Changing a minibinder against a Jiulongibacter sediminis protein

The target was a gamma-glutamylcyclotransferase AIG2-like domain-containing protein from Jiulongibacter sediminis, possibly just one domain of it: MEYLFVYGTLMQKCTRNEWSAFLLKNARYLGEAKIRGDLYKVDYYPGLIKSENWVYGELFEIQDSSYIFHYLDQYEDYRPNDPENSLYTREKSEVWLTDNSVKSFSSWVYYYKKPFRQFEKYPKGRFIEE

The starting binder had 63 residues: MKVEVFRDESGRRLRLRVDGREYDATPDPDDGFLPRDSPAEQAALAAGLSRKAILYLVMEAKQ

Backbone model:
Amino acid sequence: MEYLFVYGTLMQKCTRNEWSAFLLKNARYLGEAKIRGDLYKVDYYPGLIKSENWVYGELFEIQDSSYIFHYLDQYEDYRPNDPENSLYTREKSEVWLTDNSVKSFSSWVYYYKKPFRQFEKYPKGRFIEE
Amino acid sequence: MKVEVFRDESGRRLRLRVDGREYDATPDPDDGFLPRDSPAEQAALAAGLSRKAILYLVMEAKQ
Repeated sequence: MEYLFVYGTLMQKCTRNEWSAFLLKNARYLGEAKIRGDLYKVDYYPGLIKSENWVYGELFEIQDSSYIFHYLDQYEDYRPNDPENSLYTREKSEVWLTDNSVKSFSSWVYYYKKPFRQFEKYPKGRFIEE
Repeated sequence: MKVEVFRDESGRRLRLRVDGREYDATPDPDDGFLPRDSPAEQAALAAGLSRKAILYLVMEAKQ
């Protein structure tokens, strides 16, 4: 069983994005979650950078990971054979559900790989404020 | 440099325009993406857009 943490345009909250709909159709939504990091205002989409702060998003359970990542890697412009030129790279990191932070998940996550320091942070670590 | 994506007159194809030049930007019907390394993608990347930004414009034009 594989897991995916999303924090930007792939969240099920992003209702006008066909790729968030694709994820929701092909995976099981587990709940709101958090990861250590900082979130930057790159464009209409955010960039996740490793850090000791908190970024909030959504956790999904995935059965057919090769099928899903065939599409999502293209959407995120992750190039497994050329990670240095990718917009994002995908790797496993520790993630917690916000309503139960005792148990962690080893989850796939897309990390932003381009220069980011010229951008502002999301000060609360959230792409969408509630 | 402004990049636009829009439906052609027939409504069946998408066009990408940058710097006065137009390219076919119709997504591949099998996977739904603008073909990688297509002339449209190359032109938009050269204009400074990320592939993700290009896909967003294509997604908006489909609606």

The target site combined aromatic residues (Trp19, Tyr44, Tyr45, Tyr71, Tyr75) with acidic ones (Glu18, Asp43, Glu76, Asp77), spread mostly over loops and helices. The binder met it with its second helix and nearby loops. Every structure, gain, loss and tie below is a computational estimate, not a measurement. Each mutant was made from the baseline, meaning the best design so far.

Predicted affinity after M59E stood far below the baseline's. Met59, on the binder's second helix, had rested against target Asn17 and Glu18. The mutant could not be placed reliably, perhaps because it put one negative charge beside another.

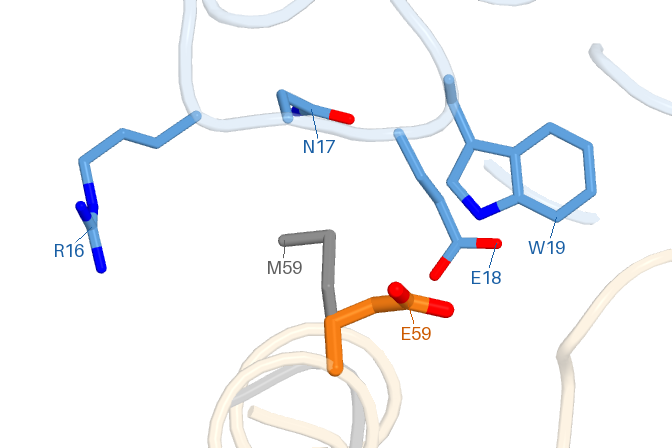
M59E laid onto the earlier pose near target Asn17 and Glu18, with the old side chain gray, the new one orange and target residues blue. Throughout, dashed lines are the polar contacts of just the one model drawn; the description keeps to bonds found in a majority of the models.

With A53G, the binder was expected to bind worse. Ala53, on the same helix, had only grazed target Asp43, Tyr44 and Tyr45, and the mutant's position was uncertain. Glycine's flexibility may have destabilized the helix.

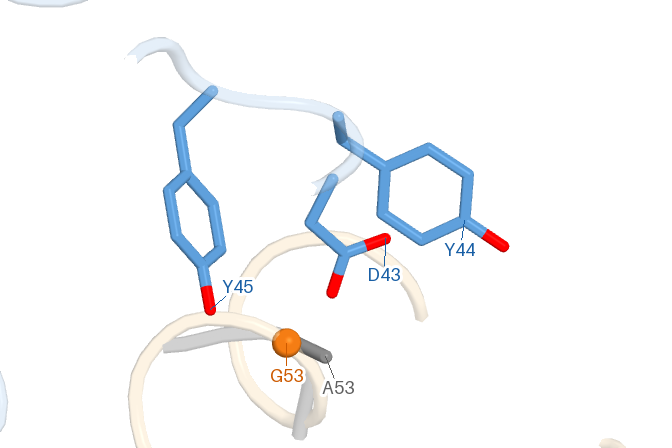
A53G beside target Asp43, Tyr44 and Tyr45.

In the R36K mutant, the modelled hold on the target was much weaker, with no dependable binding geometry. Binder loop residue Arg36 had formed a salt bridge with target Asp77, close to the like-charged Arg79. Lysine kept the charge, so arginine's reach or broad, flat tip may have mattered.

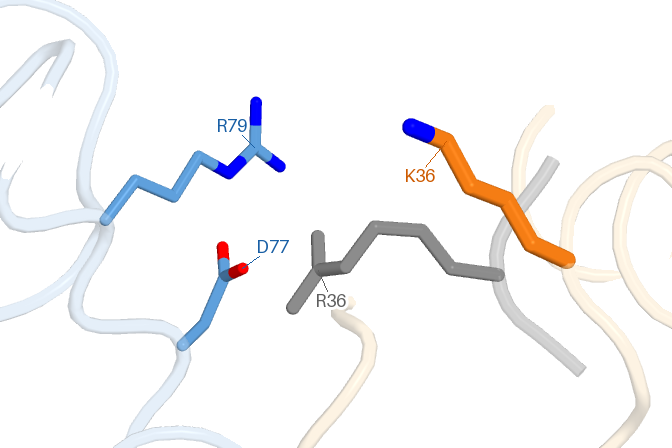
R36K with target Asp77 and Arg79.

The K52E+A53S complex was predicted to be far less tight than the baseline. Lys52, on the binder's second helix, had made a backbone hydrogen bond to target Tyr44, lain against Tyr45, Tyr75 and Leu87, and paired with Glu76. No reliable structure emerged. Reversing the charge beside Glu76 was the likelier cause, though the serine was not tested alone.

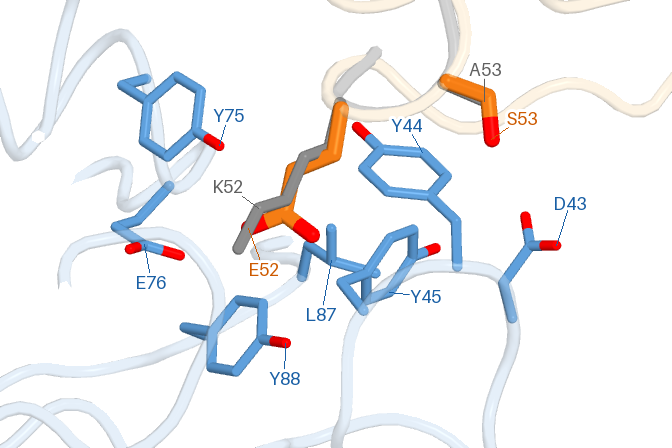
K52E+A53S laid onto the earlier pose near target Tyr44, Tyr45 and Glu76.

Computed affinity after K52P+M59L fell far below the baseline, again without a trustworthy placement. Proline removed the charge facing target Glu76 and has no backbone NH to donate a hydrogen bond. That could have masked any effect of leucine near target Asn17 and Glu18.

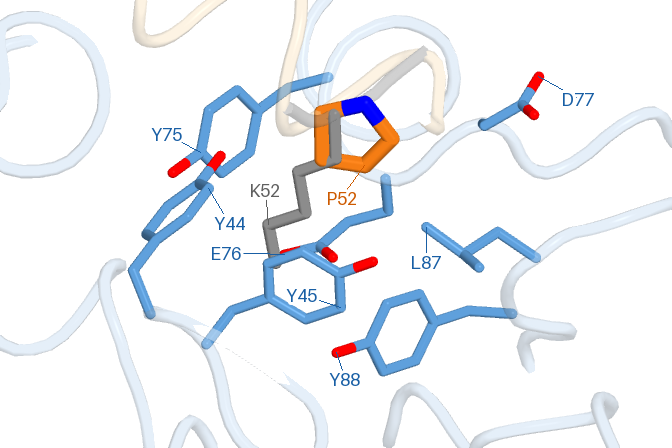
K52P laid onto the earlier pose near target Tyr44, Tyr45 and Glu76.

Given A53Q+L55I, the binder was expected to bind better. Gln53 lay against target Asp43 and hydrogen-bonded to it, which alanine's methyl group could not do. One helical position over from its neighbor at 54, Ile55 settled on target Tyr75, which leucine had only brushed. Binder Lys52 also gained contact with target Tyr88, while Arg36 lost its salt bridge. Either change could have driven the gain, and both entered the baseline.

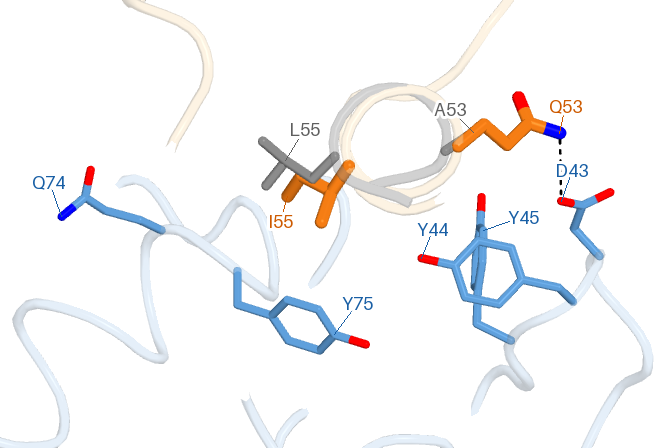
A53Q+L55I with target Asp43, Tyr44, Gln74 and Tyr75.

In the Q53S+Q63Y mutant, the predicted hold was weaker. The shorter Ser53 kept the hydrogen bond to target Asp43 but lost the packing. At the binder's tail, Gln63 had hydrogen-bonded to target Arg16, whereas tyrosine found no lasting contact. The two losses could not be separated.

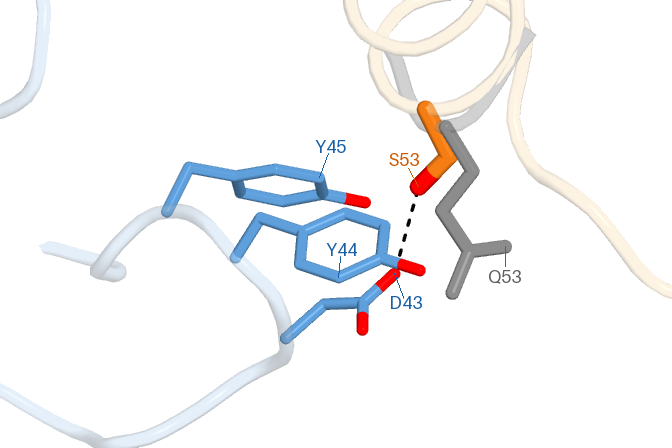
Q53S near target Asp43, Tyr44 and Tyr45.

The F33W+I55L complex was modelled as much less tight than the baseline, and its arrangement was unresolved. Binder loop residue Phe33 had nestled against target Trp19, Gln74 and Tyr75, where tryptophan may have been too bulky. Restoring leucine also took away the isoleucine that had rested on Tyr75.

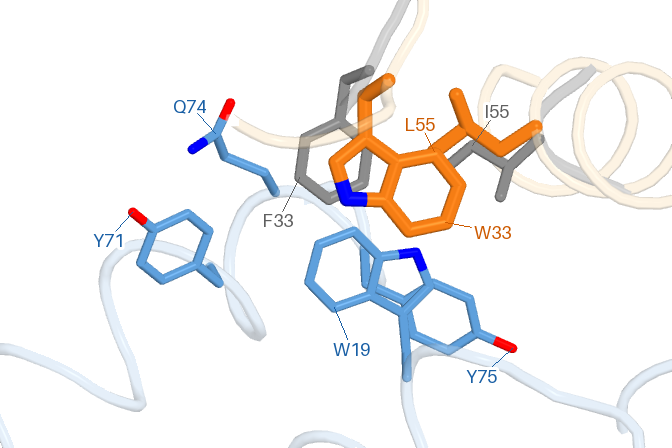
F33W+I55L laid onto the earlier pose near target Trp19, Tyr71, Gln74 and Tyr75.

Predicted affinity after D31W+F33M was far below the baseline's, with no convincing fit. Binder loop residue Asp31 had only skimmed target Trp19, Tyr71 and Gln74. Tryptophan may have crowded that spot, while flexible methionine gave up the flat ring of Phe33 among the target's aromatics.

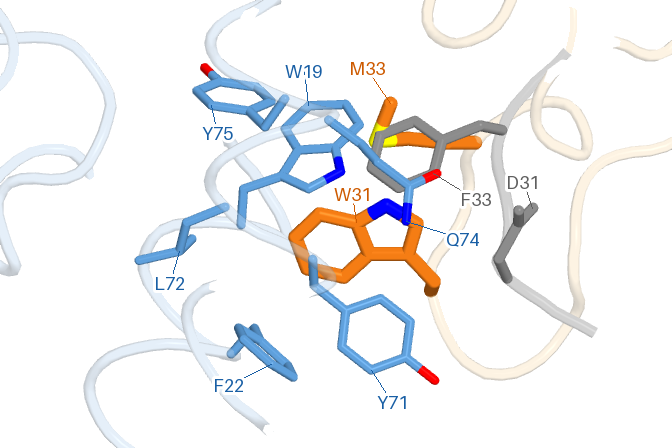
D31W+F33M with target Trp19, Tyr71, Gln74 and Tyr75.

With S50D, the binder was expected to bind better. Ser50, in the loop just before the second helix, had hydrogen-bonded to target Tyr45. Aspartate kept that bond and added packing against the same residue, plausibly because it is larger yet still a good acceptor. The change joined the baseline.

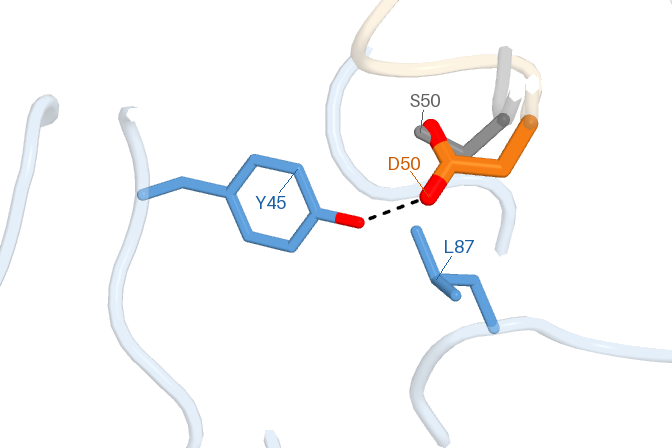
S50D with target Tyr45 and Leu87.

In the R51Y+I55M mutant, the computed hold was weaker. Arg51, on the binder's second helix, had both touched target Asp77 and formed a salt bridge with it, and neutral tyrosine kept only the touch. Met55 lost steady contact with target Tyr75. A new contact between binder Phe33 and target Tyr71 apparently did not compensate.

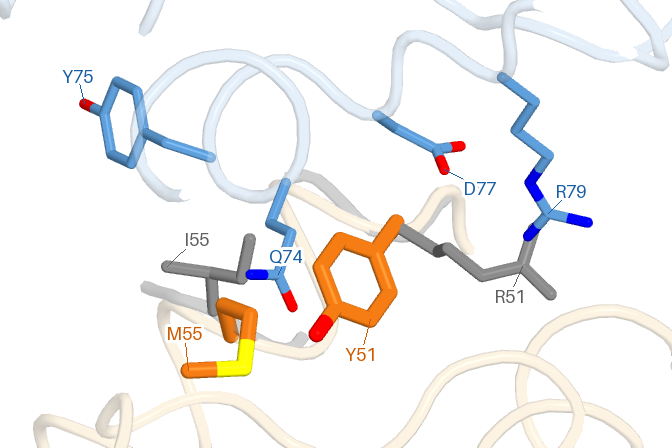
R51Y+I55M with target Tyr75, Asp77 and Arg79.

The P29E+D31E complex was predicted to be tighter than the baseline. Binder Asp31 had been resting on target Tyr71. Glutamate, one carbon longer, hydrogen-bonded to target His70 and Gln74 and lay against His70. Binder Phe33 gained contact with Tyr71, and Arg36 recovered its bridge to Asp77. Loop position 29 had no stable target contact before or after, so the contacts pointed to Glu31, though an effect on loop shape remained possible. Both changes were carried forward.

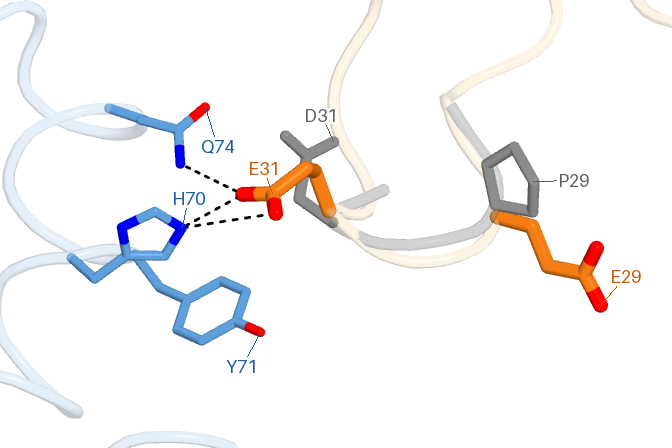
P29E+D31E near target His70, Tyr71 and Gln74.

Modelled affinity after F33D+K52R stood far below the baseline's, and the binder had no well-defined position. Aspartate put a charge where Phe33 had sat among target Trp19, Tyr71 and Tyr75. Arginine kept a positive charge for target Glu76, but may have fitted poorly among Tyr44, Tyr45, Leu87 and Tyr88. Either could have been responsible.

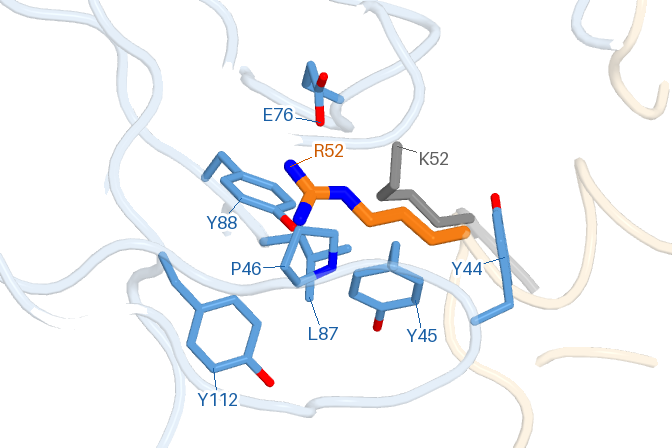
K52R laid onto the earlier pose near target Tyr44, Tyr45, Glu76 and Tyr88.

Given E31V+Q53I, the binder was expected to bind much worse. Val31 touched target Tyr71 and Gln74, and Ile53 still touched Asp43, but neither side chain could form the earlier hydrogen bonds. The binder's Phe33 also lost Tyr71, and Arg36 lost its salt bridge. Nonpolar contact seemed a poor substitute for the polar pairings.

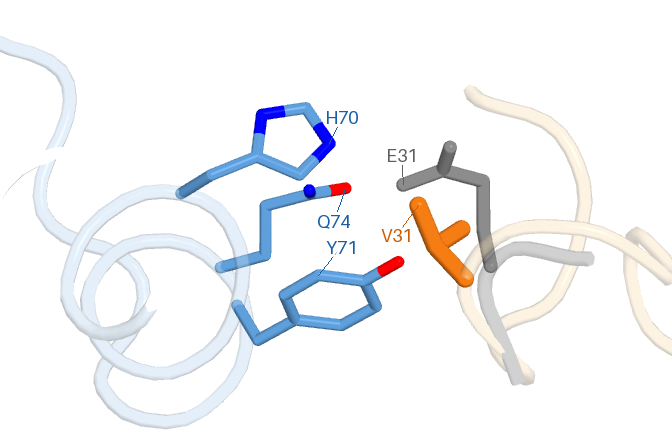
E31V with target His70, Tyr71 and Gln74.

In the E31Y+Q53L mutant, the predicted hold was much weaker. Tyr31 left target His70 and Gln74 for Trp19, Phe22 and Tyr71, while Leu53 left Asp43 for Tyr44. Binder Lys52 picked up Tyr75, but Met59 lost Asn17, and the salt bridges from Arg36 to Asp77 and Lys62 to Glu18 disappeared. The new aromatic packing apparently could not repay those losses.

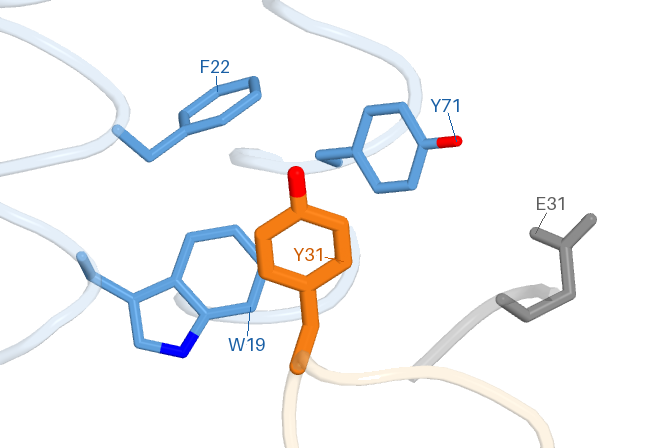
E31Y with target Trp19, Phe22 and Tyr71, the old binder laid onto the new pose.

The Q63M complex was computed to be about as tight as the baseline, which was kept. Methionine gave up the tail's hydrogen bond to target Arg16 and only brushed it, and binder Arg36 lost its bridge to Asp77. Neither contact seemed essential. In hindsight, that made Ser53 the likelier cost in Q53S+Q63Y, although tyrosine need not behave like methionine.

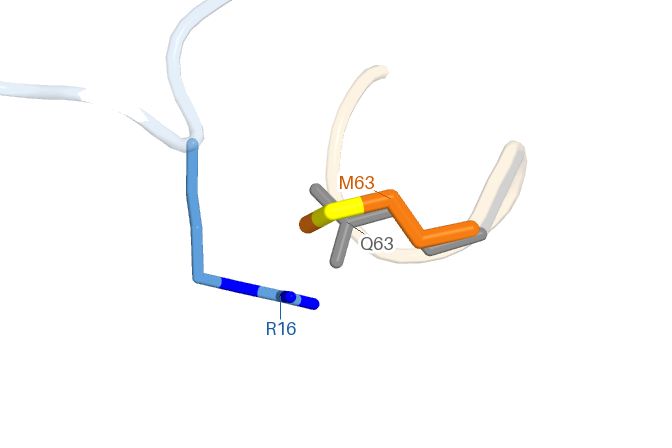
Q63M beside target Arg16.

Predicted affinity after D50M+K62A fell far below the baseline, with no credible placement. Methionine removed the carboxylate that had hydrogen-bonded to target Tyr45. Near the far end of the binder's second helix, alanine removed the charge paired with target Glu18. Their separate costs were unknown.

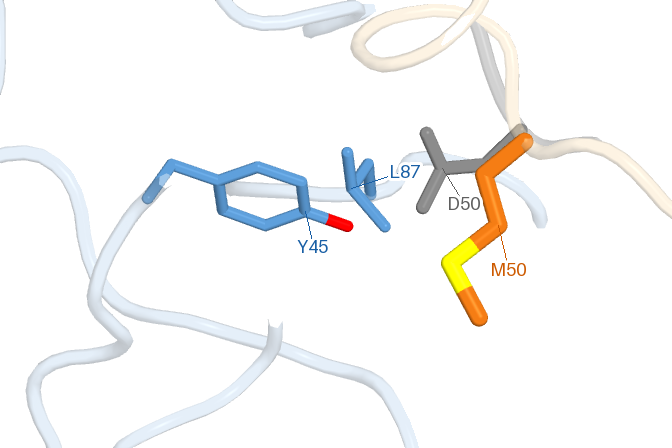
D50M laid onto the earlier pose near target Tyr45 and Leu87.

With R51K+M59V, the binder was expected to bind much worse. Lys51 touched target Asp77 but made no salt bridge despite its charge. The shorter Val59 lost target Asn17 and only grazed Trp19. Binder Asp50 and Lys52 gained contact with Leu87 and Tyr75 respectively, but Glu31 stopped packing against His70 and Arg36 lost its bridge. Reduced reach at either position may have shifted the fit.

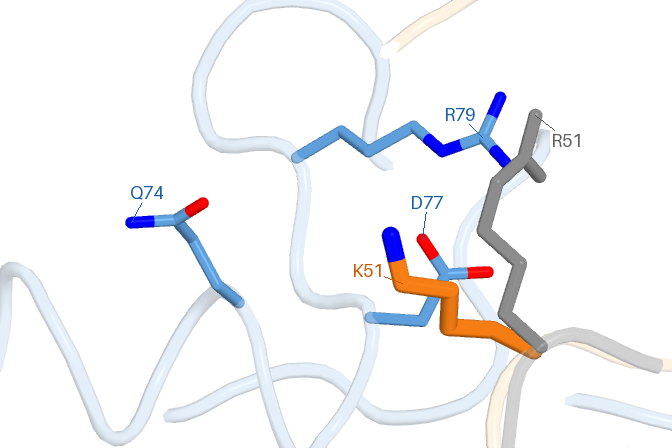
R51K with target Gln74, Asp77 and Arg79.

The best design overall carried P29E+D31E+S50D+A53Q+L55I. It was predicted to bind far better than the start, with a confidently modelled interface.

Its sequence was: MKVEVFRDESGRRLRLRVDGREYDATPDEDEGFLPRDSPAEQAALAAGLDRKQIIYLVMEAKQ

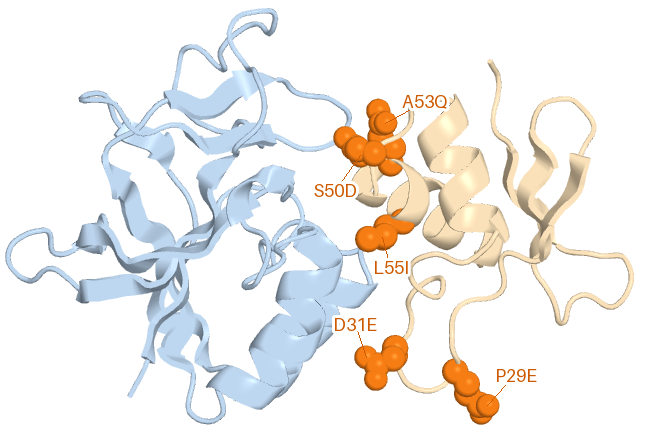
The final complex, with the target pale blue, the binder pale orange and the side chains that differ from the start as orange spheres.

The predictions favored a binder that packed against this target's aromatics while meeting its polar groups with side chains of suitable length. At the center were binder Phe33, against target Trp19, Tyr71, Gln74 and Tyr75, and Lys52, which lay among Tyr44, Tyr45, Leu87 and Tyr88 and paired with Glu76. Binder Ile55, Tyr56 and Met59 added packing on target Tyr75, Tyr44 and Asn17.

Around these, the models favored hydrogen-bonding side chains: glutamate at binder position 31 for target His70 and Gln74, aspartate at 50 for Tyr45, and glutamine at 53 for Asp43. They also favored keeping arginines at 36 and 51 near Asp77, and lysine at 62 for Glu18. The Arg36 bridge came and went even in well-ranked designs, so it could not alone explain that residue's value. Position 63 tolerated methionine, and 29 made no steady contact.

The predictions argued against acids at binder positions 52 and 59, glycine or proline in the contact helix, nonpolar replacements at 31, 50 and 53, replacing Phe33, and treating lysine and arginine as interchangeable. Only M59E, A53G and R36K were shown to be unfavorable in the models on their own, so the other cautions rest on paired changes.